# Reading a minibinder's interface with a DNA packaging protein

The target is a DNA packaging protein, or possibly one domain of it: MKQHMRIDNDVDNDLITSYQESAINYVVNAVGGCSDDDFYKENKEFNLAVRMLTDQYYRERTASTMNKATEVAYGVQSIILQLKPAYRNWRQEKNANISDRES

Our starting design is a 92-residue minibinder: SQYLKRAENLFSIAVYYYEELGNEEIAEEAFEVIADHLKKAEEKQAVEIFRFVVKNFKKLKKGMKIPEDVKEAAKEKIKKAKDEKELEEYLN

In silico complex, binder last:
Amino acid sequence: MKQHMRIDNDVDNDLITSYQESAINYVVNAVGGCSDDDFYKENKEFNLAVRMLTDQYYRERTASTMNKATEVAYGVQSIILQLKPAYRNWRQEKNANISDRES
Amino acid sequence: SQYLKRAENLFSIAVYYYEELGNEEIAEEAFEVIADHLKKAEEKQAVEIFRFVVKNFKKLKKGMKIPEDVKEAAKEKIKKAKDEKELEEYLN
Repeated sequence: MKQHMRIDNDVDNDLITSYQESAINYVVNAVGGCSDDDFYKENKEFNLAVRMLTDQYYRERTASTMNKATEVAYGVQSIILQLKPAYRNWRQEKNANISDRES
Repeated sequence: SQYLKRAENLFSIAVYYYEELGNEEIAEEAFEVIADHLKKAEEKQAVEIFRFVVKNFKKLKKGMKIPEDVKEAAKEKIKKAKDEKELEEYLN
């Protein structure tokens, strides 16, 4: 019996959450640091990359892994390549602010 | 590096998700990032980004409209090119 949309989504919500965690780990490992770094909070490009990868994992959950083993979702690699230097600059600025208190 | 190249890539992502995958939420999120890039870019590059968006949005098969946050970011950023015919409709 359908009572609310929550029942229709419970299994998919758990699965999507697991894929989202995997996607976060993939993107953070490629970019740098830890997922709780402030760099990732409210970061629109990061959020987009995670959602794209999560969507791919969900759509391809039954697909053969042999044909997609090396392919990341369309456009995710481009976003990662943008985020890597941005993360490095953010990290350098954070470290510089800590050091400047002695000058 | 270049906001124009980044916006072109994001537009391609949006089109793919909108037209091929039917995922309008991800497509709209890609446009939100384009709007963010418009806000951060210098005016000359913002003009190039928005011109690219306007030209290519007309080619979309499913009739998606340019999102309001993209238009609002463009209006705030672009002052010198407001009277260009292809952009005038959206900036004035």

The binder lays its first two helices against a largely helical surface. From helix 1, I13 rests on target M52, G75 and I79, while R6 pairs with target E45. From helix 2, I26 meets target M52 and D55, and E29 pairs with target R51.

Structures and outcomes here all come from prediction rather than measurement. Each mutant is built on, and compared with, the best design so far, which I'll call the baseline.

## 1. R6L

The thing to know about R6L is that it weakens the predicted interaction. On helix 1, leucine still touches target Q82 but loses arginine's salt bridge to E45, suggesting that the charge matters. Some helix 2 packing goes too.

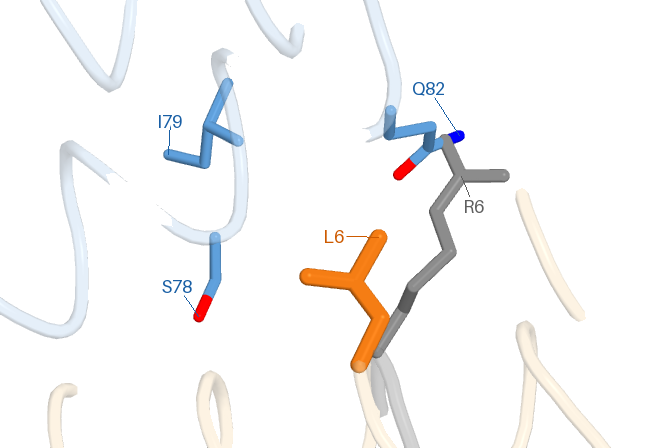
R6L near target S78, I79 and Q82, with the old binder overlaid on the new pose (old side chain gray, new orange, target residues blue). Dashes in these pictures mark polar contacts in a single prediction; the text goes by what most predictions agree on, which may be fewer bonds.

## 2. N9G

For the N9G mutant, the predicted strength of binding shrinks. The helix 1 asparagine hydrogen-bonds to target S78, whereas glycine makes no lasting contact and may also loosen the helix.

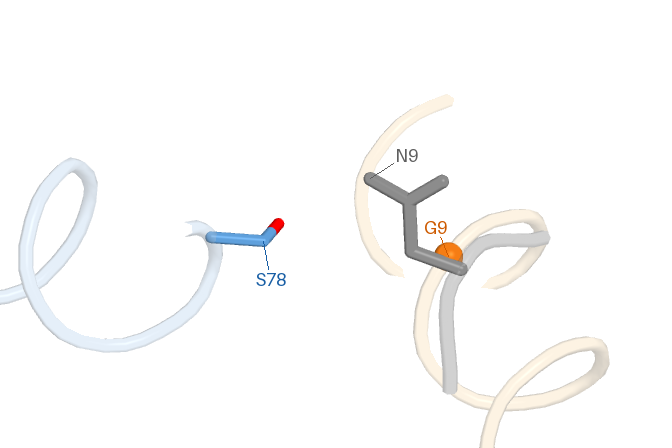
N9G beside target S78.

## 3. V33H

I'd call V33H a heavy loser for predicted binding. On helix 2, valine touches target K44; histidine adds a bond to its backbone and reaches E45 and L48. But binder R6 and H37 lose their polar links to target E45, so the larger ring may be disrupting better interactions.

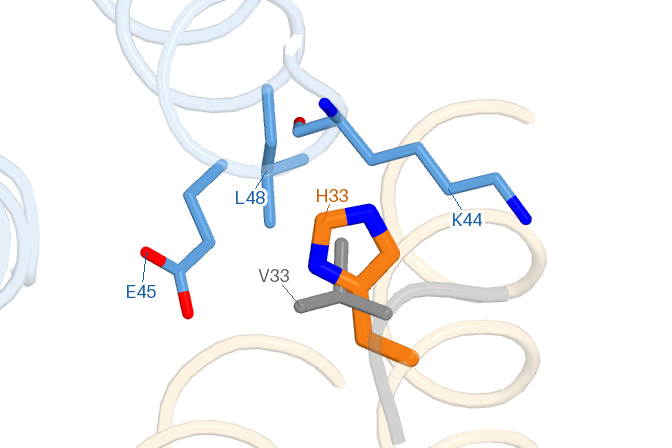
V33H with target K44, E45 and L48.

## 4. N9L

N9L gives a loss in predicted affinity. Leucine lies against target S78 but cannot supply asparagine's hydrogen bond, and binder I13 comes off target G75. Nonpolar contact seems a poor substitute here.

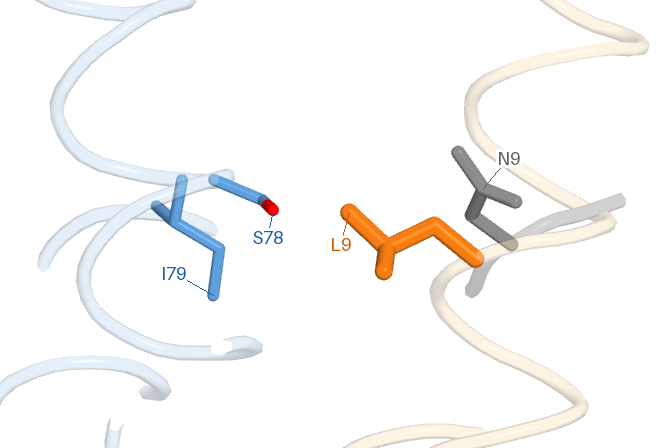
N9L beside target S78 and I79.

## 5. N23V

The point about N23V is that it leaves the modelled interaction about the same. This loop residue grazes target D55 as asparagine and R59 as valine, so probably neither side chain contributes much. The baseline keeps N23.

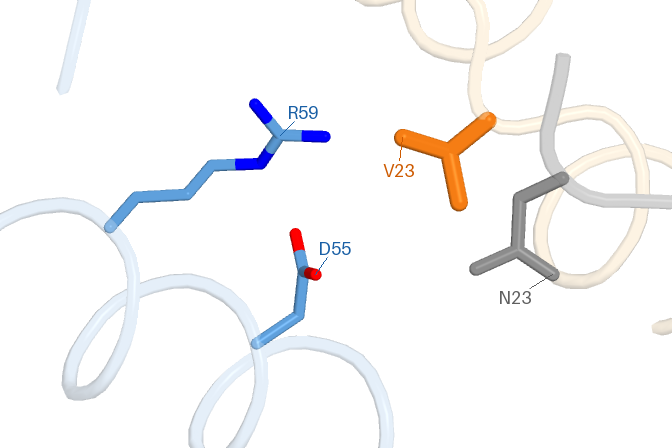
N23V near target D55 and R59.

## 6. E29V and E32Y

With E29V and E32Y, computed binding strength falls sharply. On helix 2, valine touches target L48 and R51 but forfeits the R51 salt bridge, while tyrosine brings a previously idle position onto target K44. I suspect the missing bridge, though the pair doesn't isolate it.

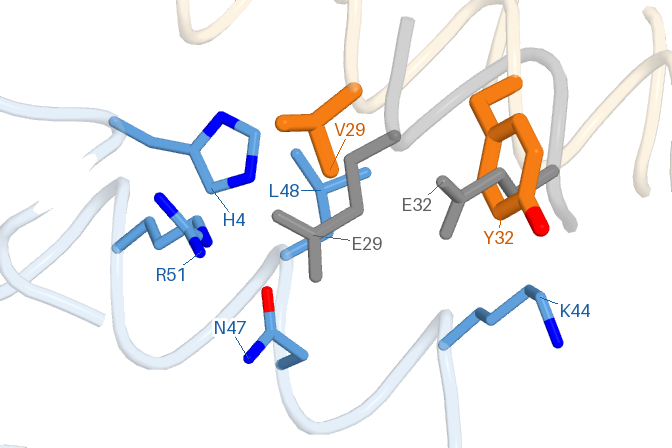
E29V and E32Y with target H4, K44, N47, L48 and R51.

## 7. N9Q and S12L

I'd call N9Q with S12L a loser for predicted binding. Glutamine keeps the hydrogen bond to target S78 and adds one to Q82, but a turn along helix 1, leucine loses serine's contact with target Y74. Either edit could be responsible.

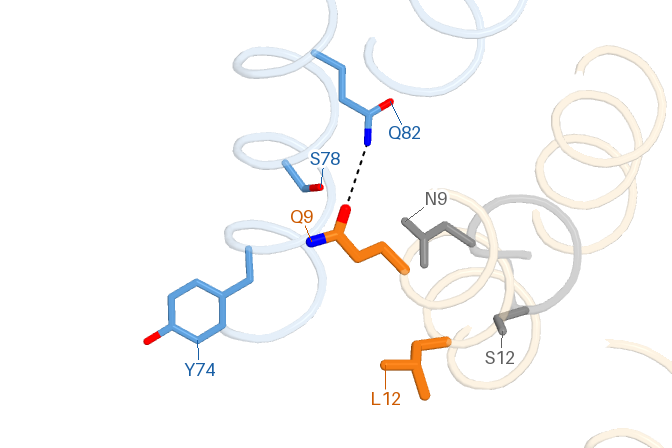
N9Q and S12L with target Y74, S78 and Q82.

## 8. R6Y and Y17R

R6Y with Y17R brings a large loss in predicted affinity. Binder Y6 reaches target I79 but replaces the E45 salt bridge with a hydrogen bond. Farther along helix 1, R17 gives up tyrosine's contact with target M52 and pairs with D55, close to the positive R59. The binder also shifts, making blame hard to assign.

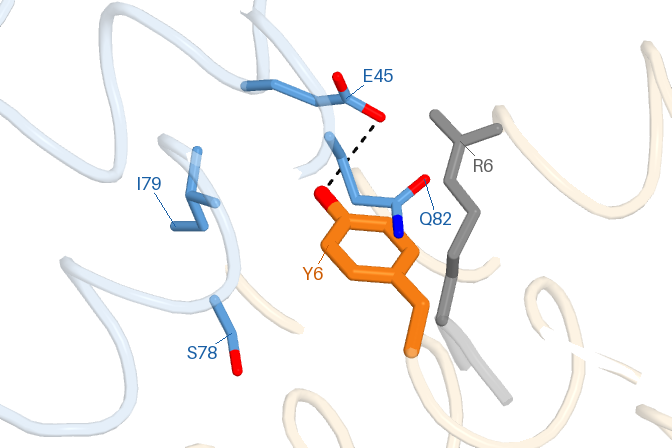
R6Y with target E45, S78, I79 and Q82.

## 9. E29K

What matters about E29K is that it weakens the predicted interaction. Glutamate leans on target L48 and pairs with R51; lysine loses both contacts and puts a positive charge beside that arginine. Attraction has probably become repulsion.

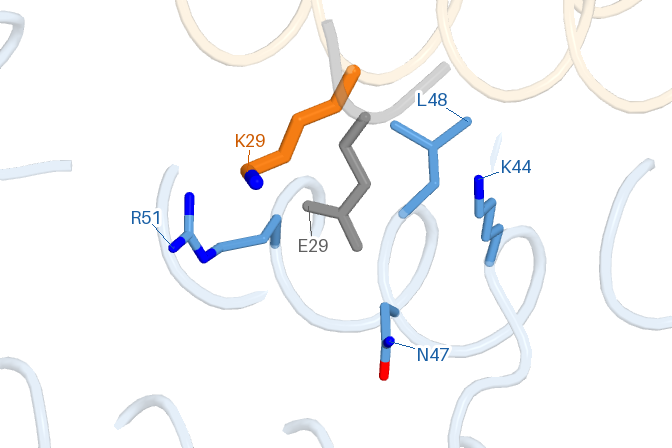
E29K with target K44, N47, L48 and R51.

## 10. I26F

For the I26F mutant, the predicted strength of binding grows. This helix 2 position keeps its contacts with target M52 and D55 and now reaches R51, so the broad ring plausibly covers the patch better. Binder N9 also gains a hydrogen bond to the backbone of target S78. I26F joins the baseline.

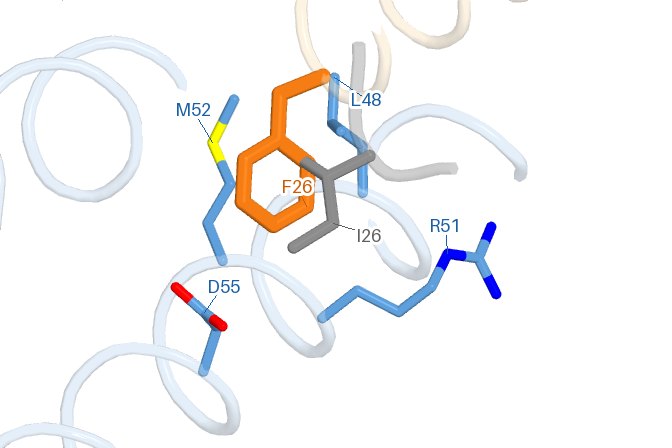
I26F with target L48, R51, M52 and D55.

## 11. N9S and H37N

I'd count N9S with H37N as a major setback for predicted binding. Serine still bonds to target S78 but loses asparagine's backbone bond and its packing against S78 and Q82. On helix 2, N37 drops histidine's bond to target E45. Both replacements may simply be too short.

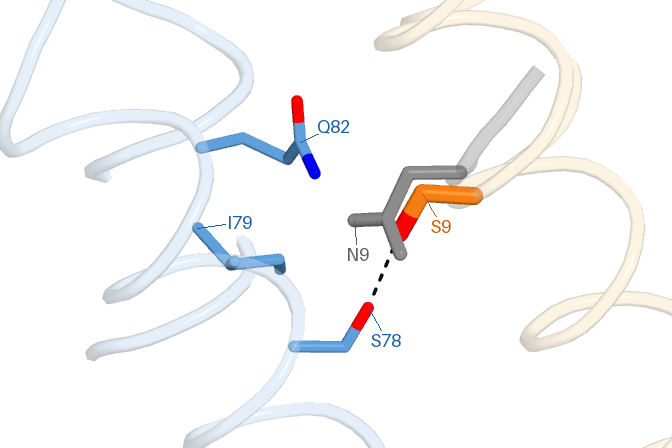
N9S with target S78, I79 and Q82.

## 12. L10Y and F26Y

L10Y with F26Y produces a steep loss in predicted affinity. On helix 1, L10 touches target E45; tyrosine adds a hydrogen bond there and reaches L48 and I79. Meanwhile binder Y26 loses target M52, and binder N9, E29 and D36 each shed a contact. Crowding at position 10 or a poorly placed hydroxyl at 26 could explain it.

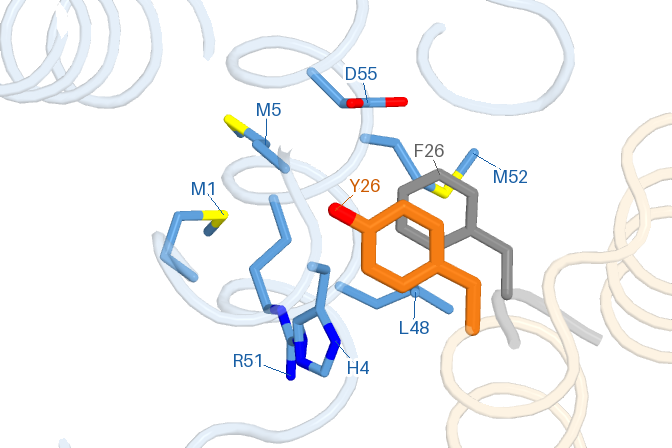
F26Y among target residues including L48, R51, M52 and D55.

## 13. N9L and E29D

The thing about N9L with E29D is that it greatly weakens the modelled interaction. Leucine keeps the packing against target S78 and Q82 without the hydrogen bonds. Aspartate keeps the bridge to target R51 without glutamate's packing against L48 and R51. N9L hurt alone earlier, so it probably contributes; aspartate's share is unknown.

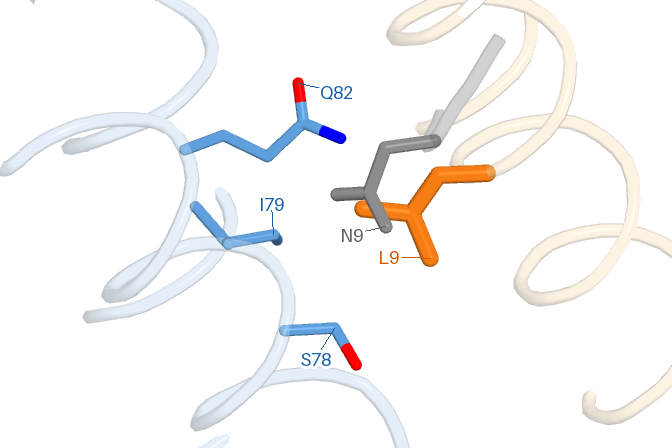
N9L with target S78, I79 and Q82.

## 14. I13A

For I13A, expected binding strength drops steeply. In the baseline this helix 1 isoleucine nestles against target G75, S78 and I79. The mutant cannot be placed reliably, so there are no new contacts to read, but I infer that alanine removes a hydrophobic anchor.

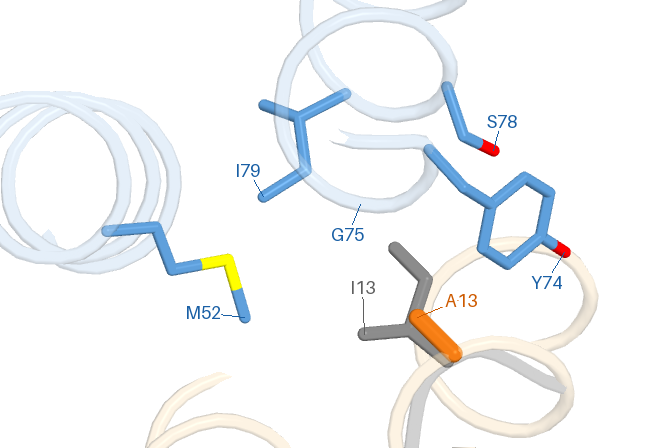
I13A overlaid on the baseline's pose, with target M52, Y74, G75, S78 and I79.

## 15. N23R and E32D

I'd call N23R with E32D a winner for predicted binding. Where the loop asparagine has no stable partner, arginine forms a salt bridge with target D55, despite the nearby R59. On helix 2, aspartate loses only a glancing contact with target K44. The bridge is the likelier cause, though neither edit is tested alone. Both enter the baseline.

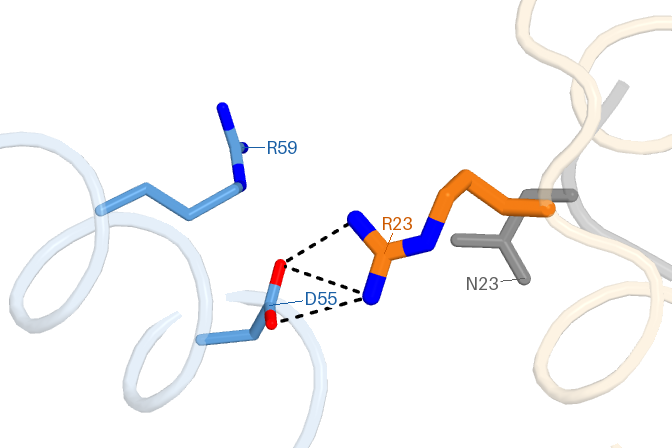
N23R with target D55 and R59.

## 16. K40Y

K40Y comes out as a loss in predicted affinity. The helix 2 lysine only brushes target E42, and tyrosine finds no lasting partner. Elsewhere, binder N9 loses its bond to the backbone of target S78, while binder D36 gains a bridge to target K44. The contacts don't clearly explain the loss, and K40 stays.

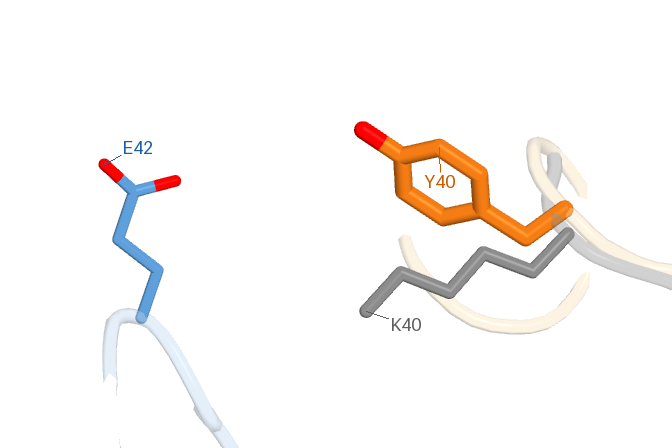
K40Y near target E42.

## The resulting design

The best design carries N23R, I26F and E32D: SQYLKRAENLFSIAVYYYEELGREEFAEEAFDVIADHLKKAEEKQAVEIFRFVVKNFKKLKKGMKIPEDVKEAAKEKIKKAKDEKELEEYLN

Its interface is confidently modelled, and its predicted binding is far better than the starting design's.

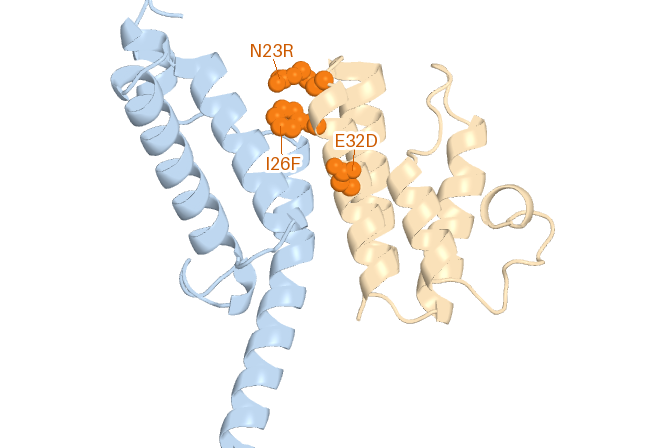
The whole final complex, with the target pale blue, the binder pale orange and the side chains changed by N23R, I26F and E32D as orange spheres.

## What this target wants

The predictions favor a hydrophobic center: a substantial aliphatic side chain like binder I13 against target G75 and I79, and phenylalanine at binder position 26 across target R51, M52 and D55. Binder Y16 and Y17 add aromatic contacts with target Y74 and M52, though their individual value is untested.

Around that center, they favor polar groups of matching charge and reach. Target E45 takes binder R6 and H37, target S78 takes asparagine at 9, and target R51 takes glutamate at 29. Target D55 appears to welcome arginine at 23, which is seen only alongside E32D.

They argue against trimming binder I13, replacing N9, removing the charges at 6 or 29, or putting histidine at 33 or tyrosine at 40. Added bulk looks useful only when it leaves the neighboring hydrogen bonds and salt bridges intact.